# Redesigning a minibinder for a MarR regulator

An arginine stands among the leucines of one helix in this target, a MarR family transcriptional regulator from Desulfovibrionaceae. Its long side chain offers a binder both a greasy flank and a positive tip, in a site that mixes hydrophobic patches with many basic residues.

The target: MNATPPTADDLRPFPLRESLGFLLVRTALRLRLLGNTLLQEAGVDITVDQWGILNLLWEADGQTPVELARRADKDKPNVTRLLKILEDKGLVSREPDPADRRSHRIRLTEAGTSLKDQLLDLGVTCLERACQGLSRQEIATLKQLLNRVYANVS

The starting minibinder, 89 residues long: MSENEKDFEELLEDFVRLLEFFAKKMNKEDLENFLKELKEAKKRGESFKKLFKIVKEYLEKLKEENEEYRDDISEYLKLLDIVESFAEQ

Structure prediction before any mutation:
């Protein structure tokens, strides 16, 4: 038994909504659920993580899996599995890397390229729902503050 | 119910929506039995630590049974590990 008298803080749980970690986890979960739900409702047969890889390729086609893993902040086996799925769905293809025979570059197919506009619209819808009621300045500040927290805990 | 308990309840429901999403895409026949088990555990007054553990175990099962959704489910399991750390307090 603890011989010292409890303080009010010893008897009161820390409010979860005062924890940045709790706020970030529950927000991330709901954003991912929304993204997957919007994809399903639109009849697009990919997940949010597969969508993330496509976004990187729409930005710059012909990346290697190592480059994609770094930019997606995922390990290489994870990205390799995601790329296999996207290849099986006909959205990307592999080509030999002329600079390194043991590696390959990932290219969008015509089908993968054609999804860009639809998925951009879905991304806007997701952003509008997540940021409903926030001003442009509040959104800019939120992004800035999130990036600062990210840098501090890296 | 306290504010923390309300927040844990909402979070549990969000994870249940997640597992339902993937279990349905995988045509899992045991989903309804799982949901019934979870509902009964809540009725018995099991702690949120125990409820999240039940959810975690089903998500691990889903992850191991399907390559297409394995990586997406893995990301949710990482989030659930963080949630469990809050429920342990």
């Amino acid at each position: 038994m603890n011989a010292t008298p409890p303080t009010a803080d010893d008897l009161r749980p820390f409010p979860l909504r005062e924890s940045l970690g709790f706020l970030l986890v529950r927000t991330a979960l709901r954003l991912r659920l929304l993204g997957n739900t919007l994809l399903q409702e639109a009849g697009v047969d990919i997940t949010v993580d597969q969508w993330g890889i496509l976004n990187l390729l729409w930005e710059a086609d012909g990346q290697t899996p190592v480059e994609l893993a770094r930019r997606a902040d995922k390990d290489k086996p994870n990205v390799t599995r995601l790329l296999k799925i996207l290849e099986d769905k006909g959205l990307v293809s592999r080509e030999p890397d002329p600079a390194d025979r043991r590696s390959h570059r990932i290219r969008l197919t015509e089908a993968g390229t054609s999804l860009k506009d639809q998925l951009l619209d879905l991304g806007v819808t997701c952003l509008e729902r997540a940021c409903q009621g926030l001003s442009r300045q509040e959104i800019a500040t939120l992004k800035q503050l999130l990036n600062r927290v990210y840098a501090n805990v890296s | 119910m306290s504010e923390n308990e309300k927040d844990f309840e909402e979070l549990l429901e969000d994870f249940v929506r997640l597992l339902e999403f993937f279990a349905k895409k995988m045509n899992k026949e045991d989903l309804e039995n799982f949901l019934k088990e979870l509902k009964e555990a809540k009725k018995r007054g099991e702690s949120f630590k125990k409820l999240f553990k039940i959810v975690k175990e089903y998500l691990e099962k889903l992850k191991e049974e399907n390559e297409e959704y394995r990586d997406d489910i893995s990301e949710y399991l990482k989030l659930l590990d963080i949630v469990e750390s809050f429920a342990e307090q």

That arginine is R32. In the starting complex, binder helix 4 met it with D72, E75 and Y76, while binder helix 1 ran along the target from L16 to Q40. All structures and binding changes here were computed by a model, not measured. Each variant was built on the best design so far, the baseline, and mutations always refer to the binder.

1. For the N4→I/F8→I variant, predicted affinity fell far below the baseline. Near the start of helix 1, binder N4 had hydrogen bonded to the backbone of target F14 and L16. Isoleucine has no polar group for that job and made no lasting contact, although binder I8 still touched target L16. A third mutation is covered by the same outcome only if named with the others, so the full variant was N4→I/F8→I/K25→H, with position 25 grazing target Q40 before and after.

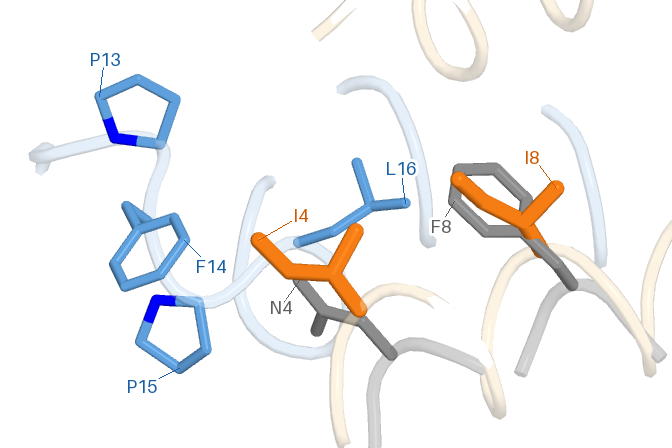
N4→I and F8→I near target F14 and L16, with old side chains in gray, new ones in orange and target residues in blue. In every panel, a dashed line is a polar contact in that particular model; the discussion ignores those that don't recur across predictions.

2. Looking at E68→D/E75→Q, the predicted verdict was unfavorable. The shorter acid at binder loop position 68 lost the salt bridge to target K89, making a backbone hydrogen bond to target Q50 instead. Binder Q75 still lay against target R32 but, being neutral, gave up the bridge to target K74. Either lost charge pair could explain the decline.

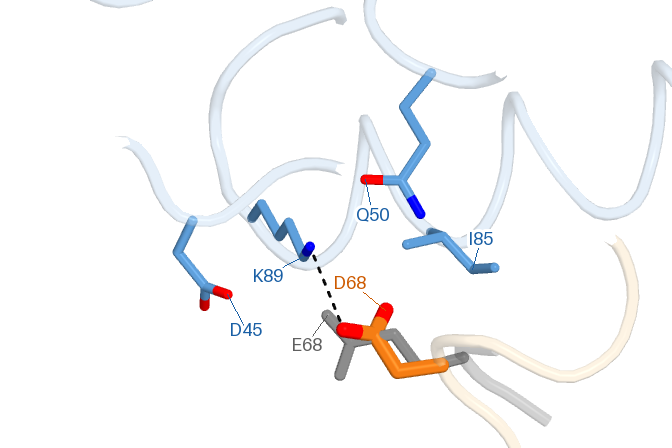
E68→D beside target D45, Q50 and K89.

3. The K25→R/E68→K/F86→R variant was predicted to perform far worse than the baseline. The model could not place this binder with confidence, so there were no new contacts to read. Plausibly, a lysine facing target K89 and an arginine in the hydrophobic spot by target L16 and F22 both suited this basic surface poorly.

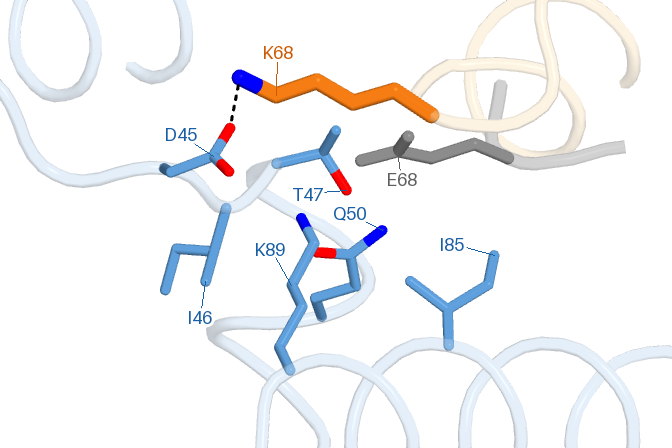
E68→K with target D45, T47 and K89.

4. With F21→L/L35→A, modelled affinity dropped. Binder L21 kept contact with target N36 and traded packing against target Q40 for a backbone hydrogen bond, while binder D72 lost its hydrogen bond to target T47. Position 35, in binder helix 2, had no regular contact either way. Shrinking it may have loosened the binder's own fold, but the two mutations could not be separated.

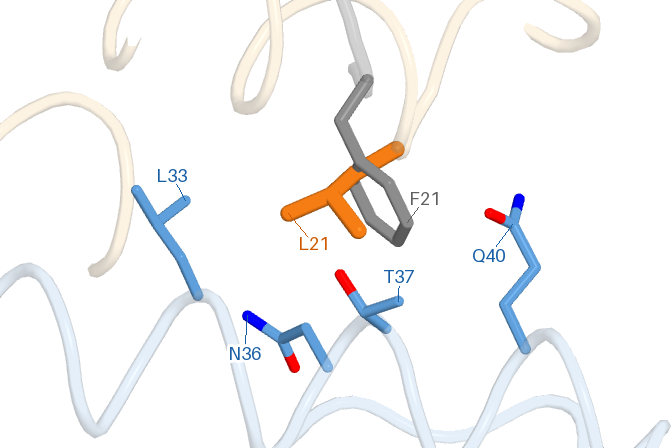
F21→L near target N36 and Q40.

5. For E10→M/D71→E/E75→M, the computed verdict was strongly unfavorable. Binder positions 10, 71 and 75 lost their salt bridges to target R26, R81 and K74, respectively. Binder E71 kept its charge but now met target D49 and N78, and binder M75 packed against target L29 and R32. The pose shifted, and the added hydrophobic contact apparently did not make up for the lost charge pairs.

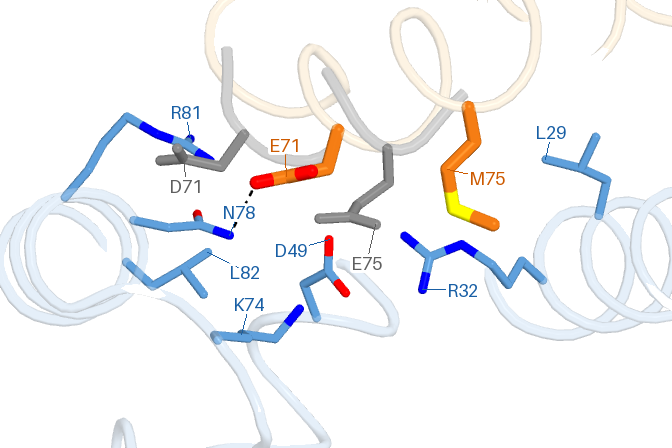
D71→E and E75→M among target R32, D49, K74, N78 and R81.

6. Against the target, E68→F/E75→Q was expected to do worse than the baseline. The new ring spread across target D45, I46, T47, Q50, I85 and K89, yet the bridges to target K89 and K74 were gone again. Since variant 2 also carried E75→Q, that mutation may have been the common cost, though both variants also removed binder E68.

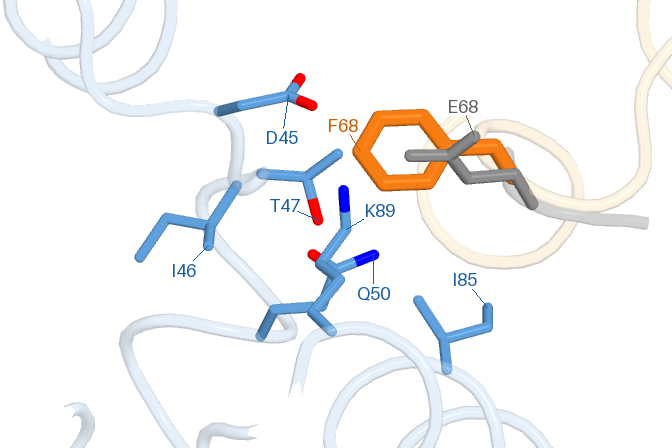
E68→F against target D45, T47, I85 and K89.

7. Predicted affinity fell steeply for L11→F/D14→E/Y69→D. Binder F11 held on to target F22 but not R26. Binder E14 lost the aspartate's packing on target L29 and its bridge to target R30, and binder D69 left target T47. The pose moved and binder N4 came away too, suggesting that helix 1 had little room for larger side chains here.

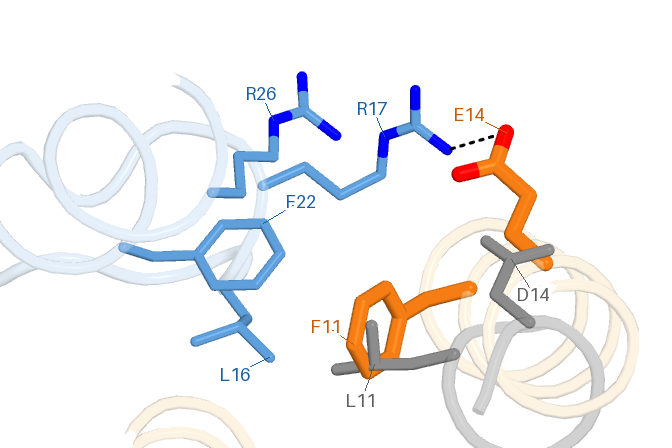
D14→E and L11→F near target R17, F22 and R26, with the old binder laid onto the new pose.

8. Looking at F15→K/R70→Q, the modelled verdict was very poor. Binder Q70 removed a positive charge from beside target R81, which should be welcome. But binder F15 had rested on target L29, and lysine lost that contact. Putting a charge at this hydrophobic position was the likelier problem.

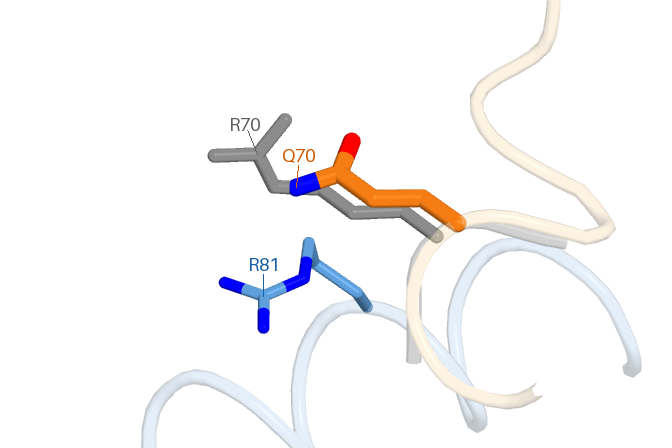
R70→Q beside target R81.

9. The N4→Y/F15→L/Y69→F variant was predicted to fare far worse than the baseline. Binder Y4 kept the hydrogen bond to the backbone of target L16 but not F14, while binder L15 and F69 still touched target L29 and T47. Nearby, binder L11 slid from target F22 and R26 onto L29. Helix 1 seems to have settled differently, although these modest changes did not fully explain so large a drop.

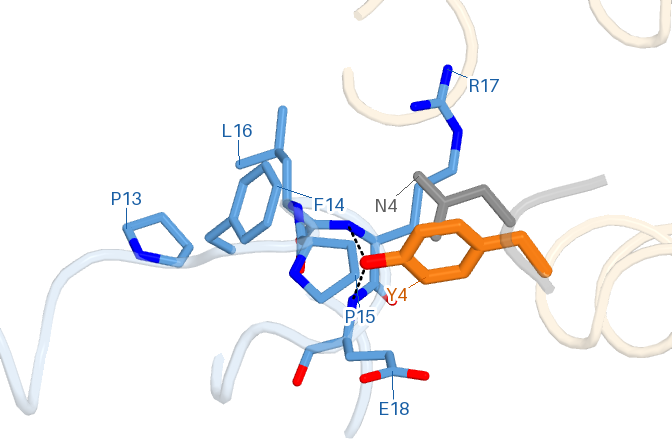
N4→Y near target F14, L16 and R17.

10. For L18→W/E75→Y, computed affinity dropped sharply. Binder L18 had only brushed target L29 and L33, and the much larger tryptophan found no stable contact. Binder Y75 stayed against target R32 but could not form the bridge to target K74. The pose shifted, perhaps to accommodate the added bulk.

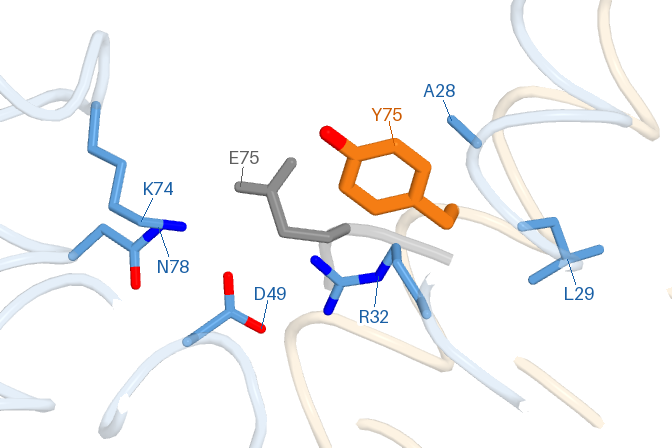
E75→Y near target R32 and K74.

11. For R17→Q/Y76→D, the predicted verdict was favorable. Binder R17 had sat close to the like charge of target R30, whereas glutamine packed on target L33. Binder D76 gave up the tyrosine's contacts with target L29 and N36 and formed a salt bridge with target R32, as binder D72 switched from bridging that arginine to a backbone hydrogen bond with it. Both mutations made the binder less positive, which probably suited the site, though neither was tested alone. This became the baseline.

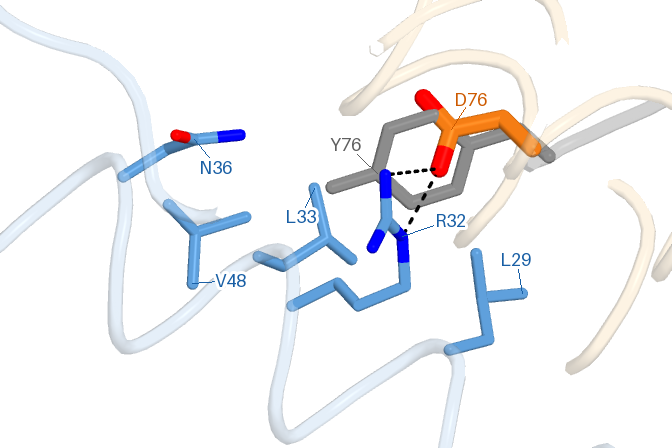
Y76→D among target L29, R32 and N36.

12. Against the target, F21→Y/D76→R was modelled as far worse than the new baseline. Binder Y21 touched target N36 but no longer Q40. Binder R76 replaced the salt bridge with a positive charge right beside target R32. Binder D72 resumed its bridge to that arginine, but repulsion remained the most natural explanation.

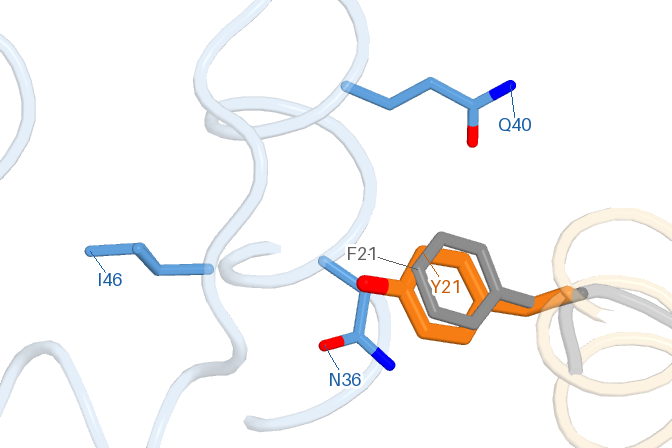
F21→Y near target N36 and Q40.

13. With F21→L/N66→S/L77→I, predicted affinity rose. Binder L21 packed on target N36 without reaching Q40, and binder E68 gained packing against target K89. Binder positions 66, in the loop, and 77, in helix 4, had no persistent target contact before or after, so the contacts did little to explain the gain. F21→L had also appeared in the unfavorable variant 4, with a different partner and background, and could not take the credit alone. All three mutations were carried forward.

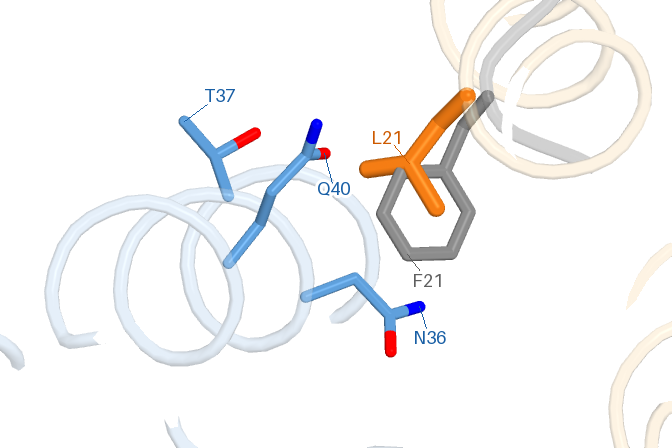
F21→L beside target N36, T37 and Q40.

14. Looking at L18→M/Y69→R, the computed verdict was unfavorable. Binder M18 kept contact with target L33 and added R32, while binder R69 exchanged packing on target T47 for a salt bridge with target D45. An exposed charge pair may have been worth less than the aromatic contact, though the more flexible methionine could also have contributed.

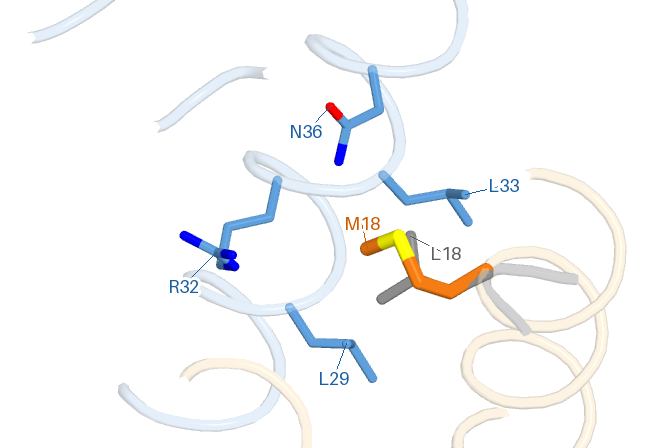
L18→M near target R32 and L33.

15. The D14→F/L21→Y/F86→S variant was predicted to perform far below the baseline. Binder F14 and Y21 both touched more of the target, including L33, but position 14 lost its bridge to target R30. At the end of helix 4, binder S86 was too small to cover target L16, G21 and F22 as phenylalanine had. Binder L11 also lost its packing, so the new rings apparently could not compensate.

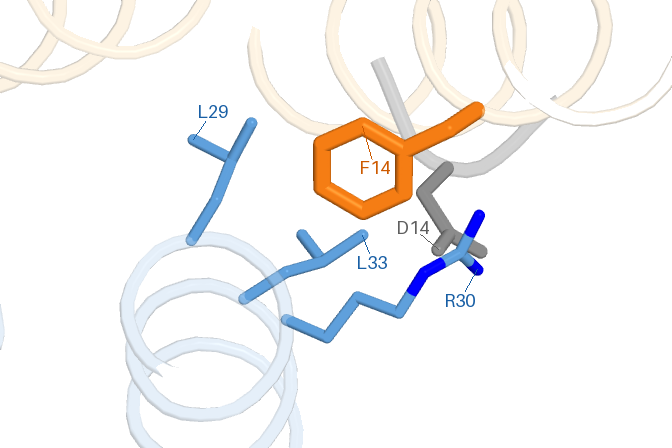
D14→F against target L29, R30 and L33.

16. For N4→W/E10→L/F22→W, expected affinity fell a long way. Binder W4 lay across target P15, L16 and R17 without the hydrogen bond to the L16 backbone. Binder L10 removed an acid from the edge of the target's arginines, and binder W22 gained packing on target N36 and T47. Here too, extra hydrophobic contact seemed a poor trade for polar groups.

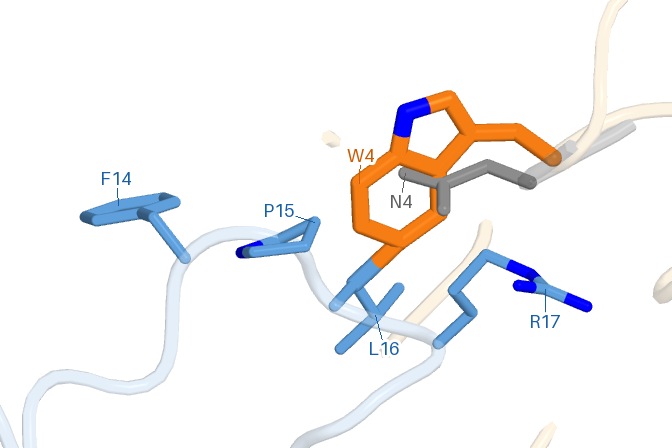
N4→W beside target P15, L16 and R17.

17. Looking at L11→Y/D71→N/D76→E, the predicted verdict was heavily unfavorable. Binder Y11 left target F22 for V25 and L29, keeping R26. Binder N71 hydrogen bonded to target N78 and R81 but lacked the charge for a salt bridge. Binder E76 still bridged to target R32, although binder D72 lost its backbone hydrogen bond there. Even conservative swaps may have disturbed a close fit.

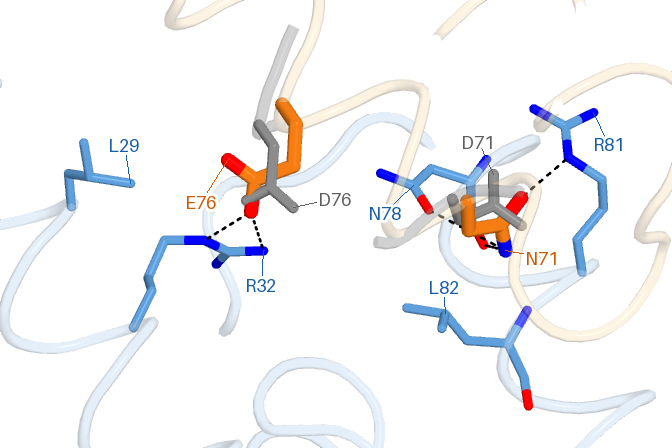
D71→N and D76→E near target R32, N78 and R81.

The overall best was variant 13, carrying R17→Q/F21→L/N66→S/Y76→D/L77→I. It had a confidently modelled interface and was predicted to bind far better than the starting design.

Its sequence: MSENEKDFEELLEDFVQLLELFAKKMNKEDLENFLKELKEAKKRGESFKKLFKIVKEYLEKLKEESEEYRDDISEDIKLLDIVESFAEQ

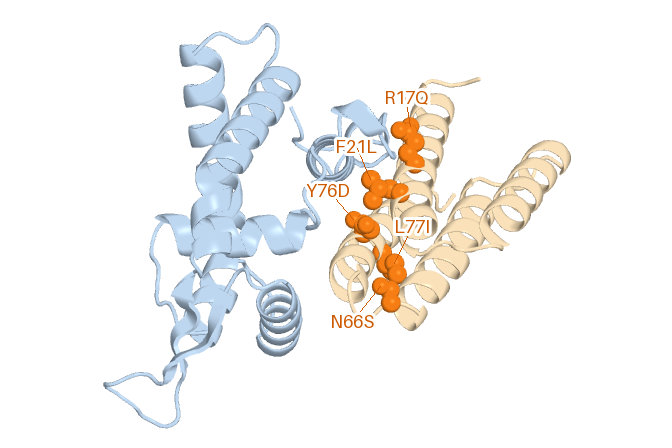
The final complex, with the target in pale blue, the binder in pale orange and side chains that differ from the start as orange spheres.

## What the predictions favor

Because mutations came in groups, the preferences at single positions are inferences. The predictions favor a binder that answers the target's basic residues with acids: D72 and D76 at target R32, D7 at target R17 and R26, D14 at target R30, D71 at target R81, E75 at target K74 and E68 at target K89. Length appears to matter as well as charge, since every variant that swapped aspartate and glutamate at these positions did worse.

Between the charges, they favor well-fitted hydrophobic side chains: binder F8 and F86 at target L16, L11 at target F22, F15 and L79 at target L29, I82 at target V25, L18 at target L33 and Y69 at target T47. Binder position 4 seems to suit a small polar residue that can reach the target backbone, position 17 a neutral one, and position 21 can make do with leucine.

They disfavor positive charges facing the target's arginines and lysines, the loss of existing salt bridges, and bulkier rings along helix 1, even when those rings touch more of the target.